The target is a SpoVT-AbrB domain-containing protein from Actinomycetes.

Target sequence: MTERPTPLFSPPTPQPPPPLTTIDATPKLDDTELLLSTGIVDHSGRAPARKLLHALDWRPGQATTARLRGHAITIGLDPDSPHRIDTRHQVLIPAGLRDLTGIRIGDTVVLLGAPQRQLLIVYPIRALTALLAEPTDRITGLSGSGP

Starting binder sequence: SEEEELKILFEILKNFVEQLIKNEDNLEKFSKPARKKFKELKKQLESLDPNDPEDIKKFIKAFAKFLIALAD

This is the structural model for those sequences.
Amino acid sequence: MTERPTPLFSPPTPQPPPPLTTIDATPKLDDTELLLSTGIVDHSGRAPARKLLHALDWRPGQATTARLRGHAITIGLDPDSPHRIDTRHQVLIPAGLRDLTGIRIGDTVVLLGAPQRQLLIVYPIRALTALLAEPTDRITGLSGSGP
Amino acid sequence: SEEEELKILFEILKNFVEQLIKNEDNLEKFSKPARKKFKELKKQLESLDPNDPEDIKKFIKAFAKFLIALAD
């Protein structure tokens, strides 16, 4: 919603200027380090994320949305999304995005929590490894190198 | 335990970096910032003492910065 330090617990109340201080009543948010974990994608397309959700201060019942970004999937809070963090602290990876990124049920994924960006990022490690093993440029017989 | 989880995470990340090294010509599929971060990861993995938890934590942190560059 508002880009910056003013997402919100009391938006109508007059508050100090947002950019120079931490305003959101989450005084440690800007200092949280990047966090990595792994998870196995279950039959419903969810991966466990409890430690990362805790670091992000994301709680059950909050709505999330997922988007493709390059070869990874970014998950952020979105009040308009129908998808909610459940009480098991798992995140949903929608089937369409799994198809686009090559994630299969039972795969291990790498999860990155980025509290300063308020993002959870899912990396399809198996599919990325396989993509990088493909000799795409050599099959086409690159033409036109050099001066 | 935390030590076991760290070891499992390290092994997954190490295997991924080793596959990238094996297929280094394909790194052109990454952005320039991501390729720069990968070169730093490769250097860390080459000098890392796998019995030193601090080296492992440093590698994992560097890997996270590489992942951010992949997503940007």

All structures and binding changes described here are predictions from a computational model, not experimental observations.

Q: What happens with E28P and K61L, at binder positions that have no lasting contact with the target?

A: The pair gives a large predicted loss, and the model cannot place the binder reliably. Contacts don't explain this. Proline may disrupt the binder's second helix, though neither change is tested alone.

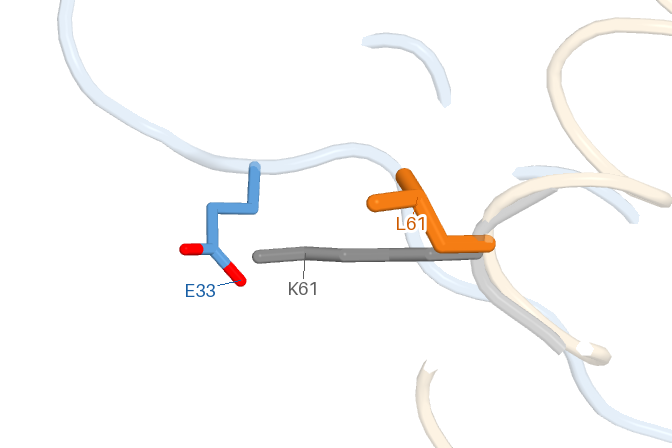
K61L near target E33, with the candidate overlaid on the parent's pose, the old side chain gray, the new one orange and the target blue. In every panel, a dashed line is a polar contact in that particular model; the text counts only contacts that most of the models share.

Q: Binder L67, in the fourth helix, rests against target L36 and Y123 and hydrogen-bonds to Y123 through its backbone. What does L67N do?

A: It is predicted to diminish binding sharply, leaving the pose uncertain. A polar amide is probably a poor match for this greasy patch.

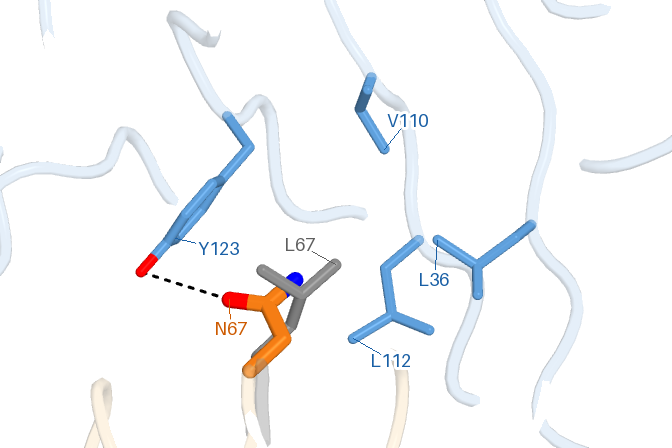
L67N with target L36, V110, L112 and Y123.

Q: What about L67Y together with I60V, which shortens another binder side chain touching target L36?

A: This is a predicted loss, with no dependable pose. Burying tyrosine's hydroxyl could be costly, as could trimming the contact with L36.

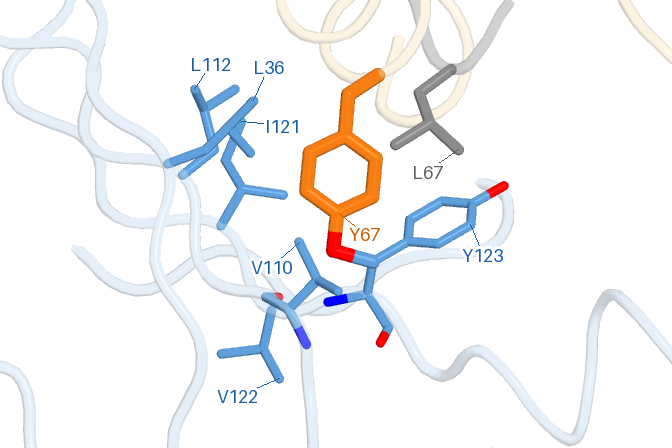
L67Y with target L36, V110, L112 and Y123.

Q: Binder F30 sits in a loop against target L132. How does F30N fare?

A: It is predicted to be very harmful, and no clear binding arrangement emerges. The ring may both cover L132 and support the binder's fold, jobs that suit asparagine poorly.

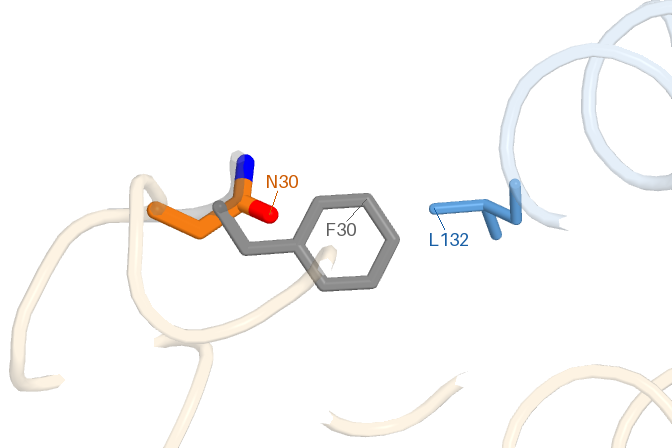
F30N beside target L132, overlaid on the parent's pose.

Q: In the binder's first helix, L9 meets target L36, while in the fourth, L70 grazes target Y123. What comes of L9Y with L70I?

A: The result is a predicted loss and an unresolved pose. Tyrosine may crowd the target's strand, or isoleucine may fit the helix less well.

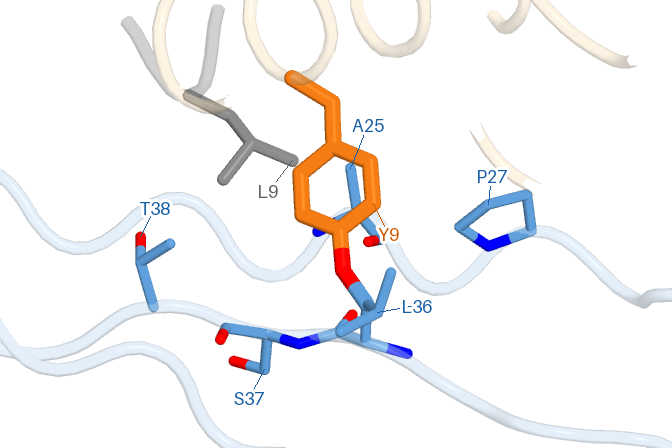
L9Y with target L36, S37 and T38.

Q: Binder I68 lies against target L34 and L112. What is the effect of I68Y?

A: It is predicted to boost binding, and this candidate becomes the parent sequence. The pose shifts, with Y68 keeping those neighbors, reaching target I121 and hydrogen-bonding to target R117. Tyrosine seems to suit a hydrophobic patch with a polar partner at its edge.

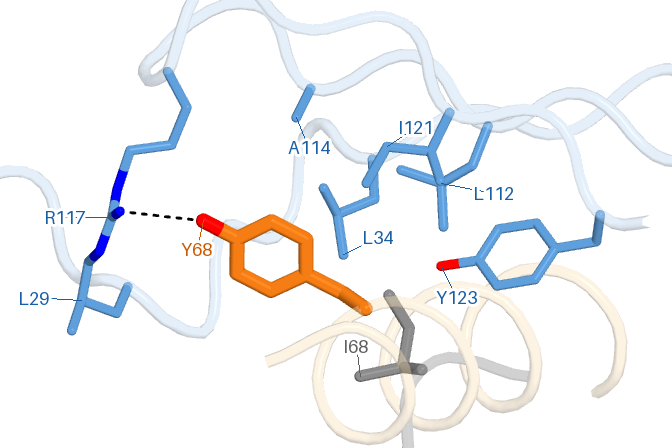
I68Y with target L34, L112, R117 and I121.

Q: Binder F16 spans I125, L128, T129 and L132 on a target helix. How does F16M compare?

A: It brings a predicted loss. Methionine holds on to I125 and L128 but lets go of T129 and L132, suggesting that the ring's breadth matters.

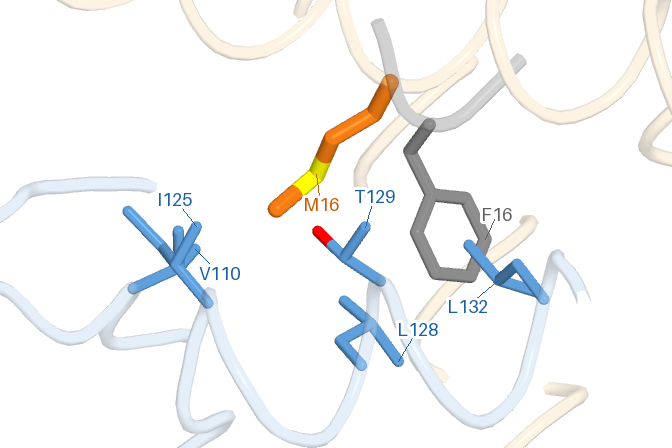
F16M with target I125, L128, T129 and L132.

Q: Binder I12 touches target I125 in the parent sequence. What follows from I12W?

A: The change is predicted to be harmful. Tryptophan keeps I125, meets target P16 and P17, and hydrogen-bonds to the backbone of target Q15. But the pose moves, and despite other new contacts, binder L9 loses target L36 and binder F16 loses target I125. The bulky ring probably displaces useful packing.

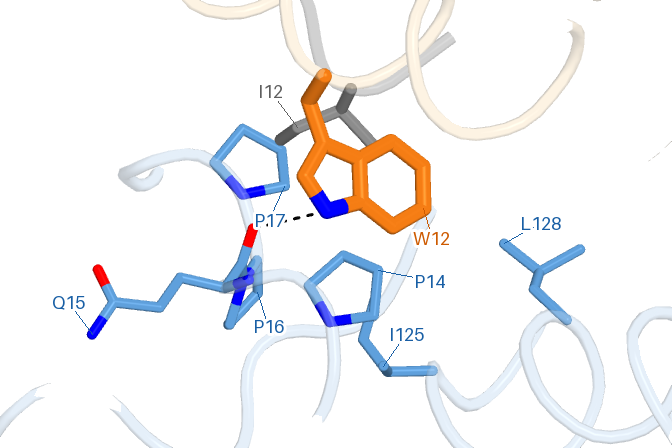
I12W with target Q15, P16, P17 and I125, the old binder overlaid on the new pose.

Q: And I12M, at that same contact with target I125?

A: Here the predicted loss is large, and the binder has no trustworthy placement. Taken with tryptophan, this suggests that isoleucine's compact, branched shape matters beyond its hydrophobicity.

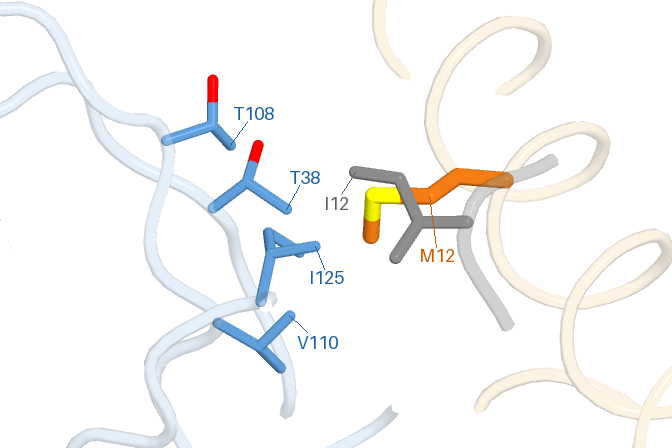
I12M with target T38, V110 and I125.

Q: Binder L67 still contacts target L36 and Y123. What does L67F do?

A: It yields a predicted gain and joins Y68 in the parent sequence. F67 trades L36 for target V110 and I125 while keeping Y123 and the backbone hydrogen bond. Binder L9 also picks up target S37. The ring likely fills this nonpolar site more fully, without the polar groups of asparagine or tyrosine.

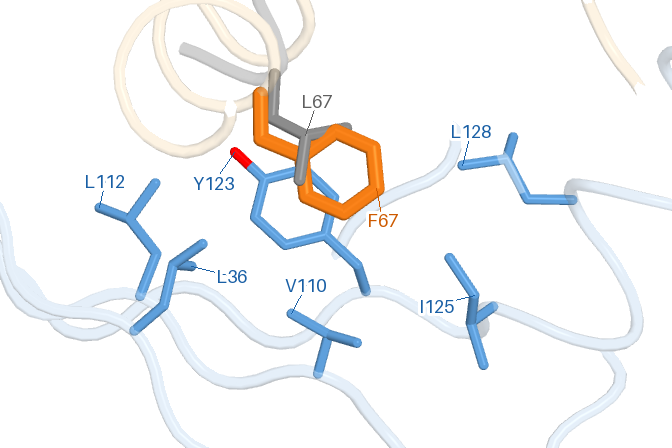
L67F with target L36, V110, Y123 and I125.

Q: Binder L13 contacts target V110, and binder K65 brushes target D31 and L34. How do L13V and K65Y fare together?

A: They are predicted to diminish binding. Y65 lies against target D30, T32 and L34, with hydrogen bonds to the D30 and T32 backbone. However, V13 loses V110, binder N26 and F30 stop packing against target L132, and binder F63 leaves target L36. New contacts at the rim apparently cannot offset a looser center.

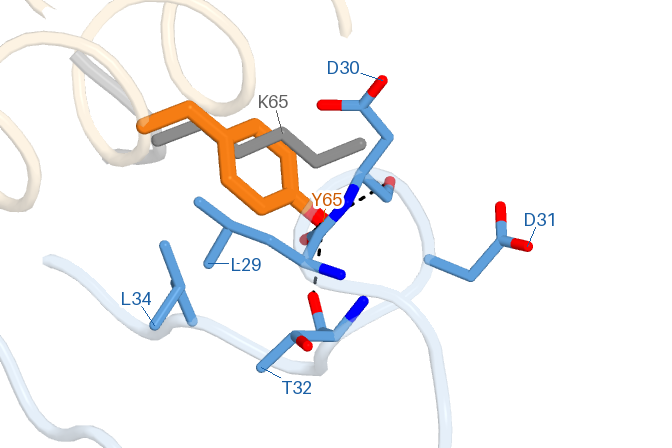
K65Y with target D30, D31, T32 and L34.

Q: With F67 in place, binder F16 still covers target I125, L128, T129 and L132. What does F16M do in this setting?

A: This time the predicted loss is large. M16 retains only L128, binder I60 and F63 lose target L36, and binder L9 loses target S37. F16 may help seat the whole binder.

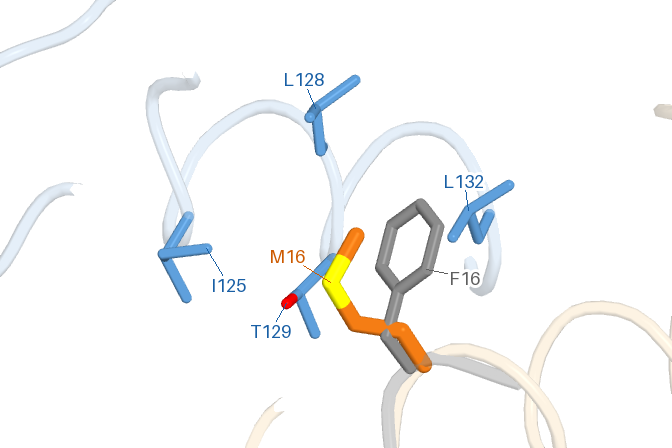
F16M with target I125, L128, T129 and L132, the old binder overlaid on the new pose.

Q: The binder's last residue, D72, hydrogen-bonds through its backbone to target R69. What happens with D72M?

A: It is predicted to be helpful and enters the parent sequence. Methionine only skims target R69, L119 and I121, so contacts explain little. Aspartate's initial salt bridge to target R117 is already gone in the parent, so shedding its charge near hydrophobic residues may be favorable.

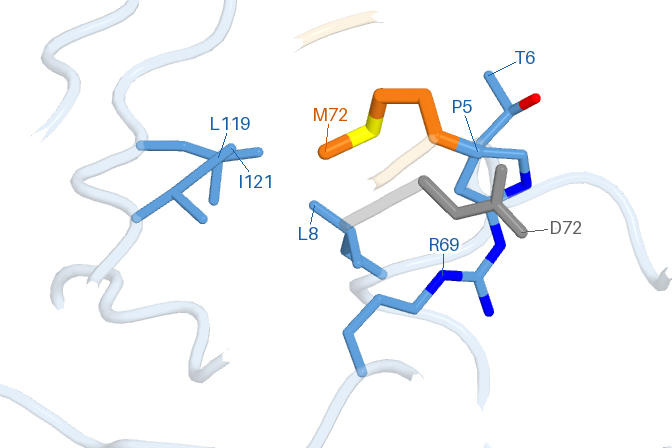
D72M with target R69, L119 and I121.

Q: Binder F67 contacts target V110, Y123 and I125, while binder Y68 meets target L29, L34 and L112 and hydrogen-bonds to R117. What about F67Y with Y68H?

A: The pair is predicted to be very harmful, with no settled pose. A hydroxyl at 67 may lack a partner, and the smaller histidine may not replace tyrosine's contacts. Their effects cannot be separated here.

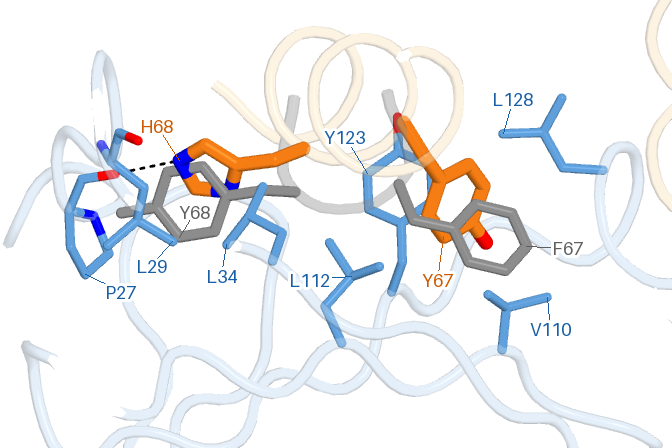
F67Y and Y68H with target L29, L34, V110, L112 and Y123.

Q: Binder K29 lightly touches target T136, L142 and S143, and binder P33 has no stable target contact. What do K29R and P33L do?

A: Together they give a predicted gain, and both are carried forward. Binder R29 meets target I139, while binder L33, K37 and K65 all gain contact with target L29. Covering that leucine may help, as may removing proline from the binder's third helix, but neither change can take sole credit.

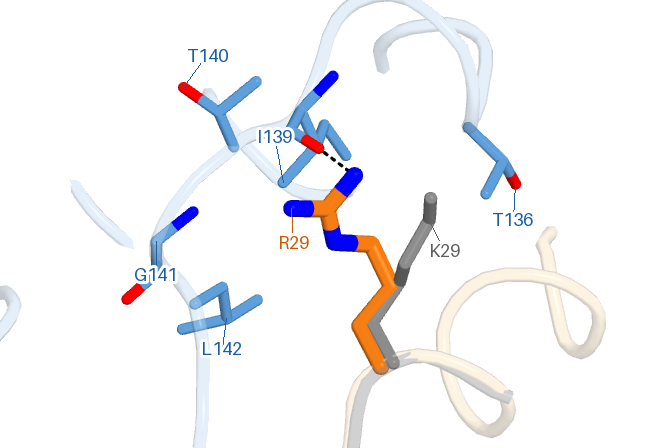
K29R with target T136, I139 and L142.

Q: Binder E5 forms a salt bridge with target K51. Binder A71 nestles against target I121 and Y123, its backbone hydrogen-bonded to R69. How do E5L and A71Q fare?

A: A large predicted loss follows, and the pose becomes unreliable. Leucine cannot make the salt bridge, and glutamine may be too big for alanine's space. Either could be responsible.

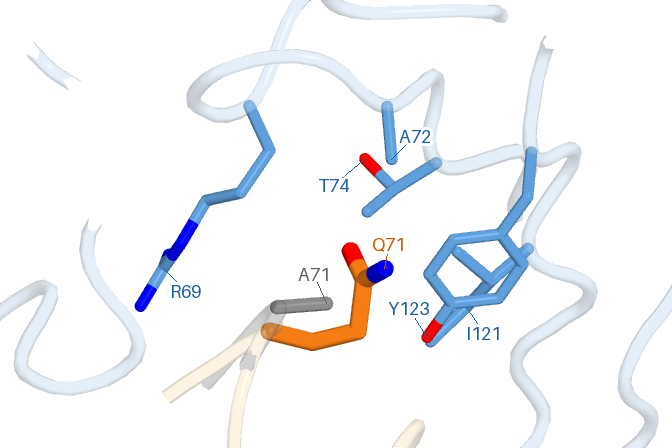
A71Q with target R69, I121 and Y123, overlaid on the parent's pose.

Q: Binder R29 leans on target I139. What does R29L do?

A: It is predicted to be harmless but no better, so the parent keeps arginine. Leucine touches target T136 and I139, while binder D25 loses T136. A positive charge seems unnecessary here.

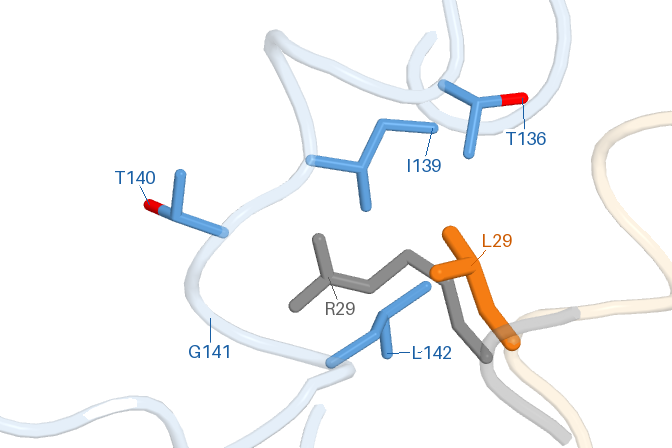
R29L with target T136, I139 and L142.

The best design overall carries K29R, P33L, L67F, I68Y and D72M. It has a confidently modelled interface and a large predicted gain over the start.

Final binder sequence: SEEEELKILFEILKNFVEQLIKNEDNLERFSKLARKKFKELKKQLESLDPNDPEDIKKFIKAFAKFFYALAM

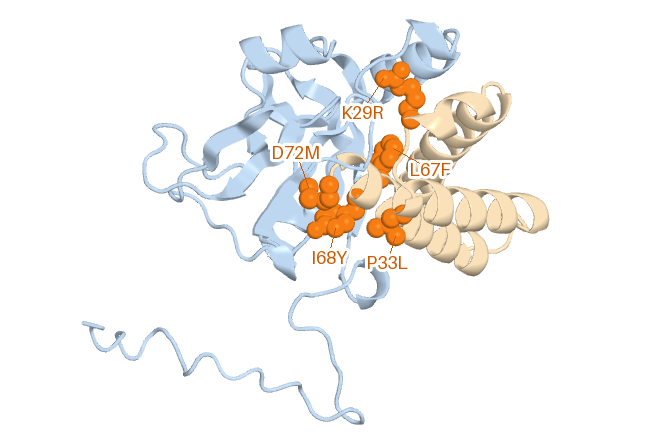
The final complex, with the target pale blue, the binder pale orange and the changed side chains as orange spheres.

The predictions favor a closely fitted hydrophobic center with aromatic rings at particular binder positions. F16 spans the target helix from I125 to L132, F67 fills the site by target V110, Y123 and I125, and Y68 covers target L34 and L112 while hydrogen-bonding to R117. Around them, the model prefers isoleucine at binder position 12 and phenylalanine at 30.

Evidence from paired changes is less certain, but it favors keeping binder L9, L13 and I60 against the target's strands, a small residue at 71, the E5 salt bridge to target K51, and leucine at 33 beside target L29. At the edges, position 29 accepts arginine or leucine, and 72 does better with methionine than aspartate. The predictions argue against polar groups at 30 or 67, methionine at 12 or 16, and added bulk that gains outlying contacts while unseating the center.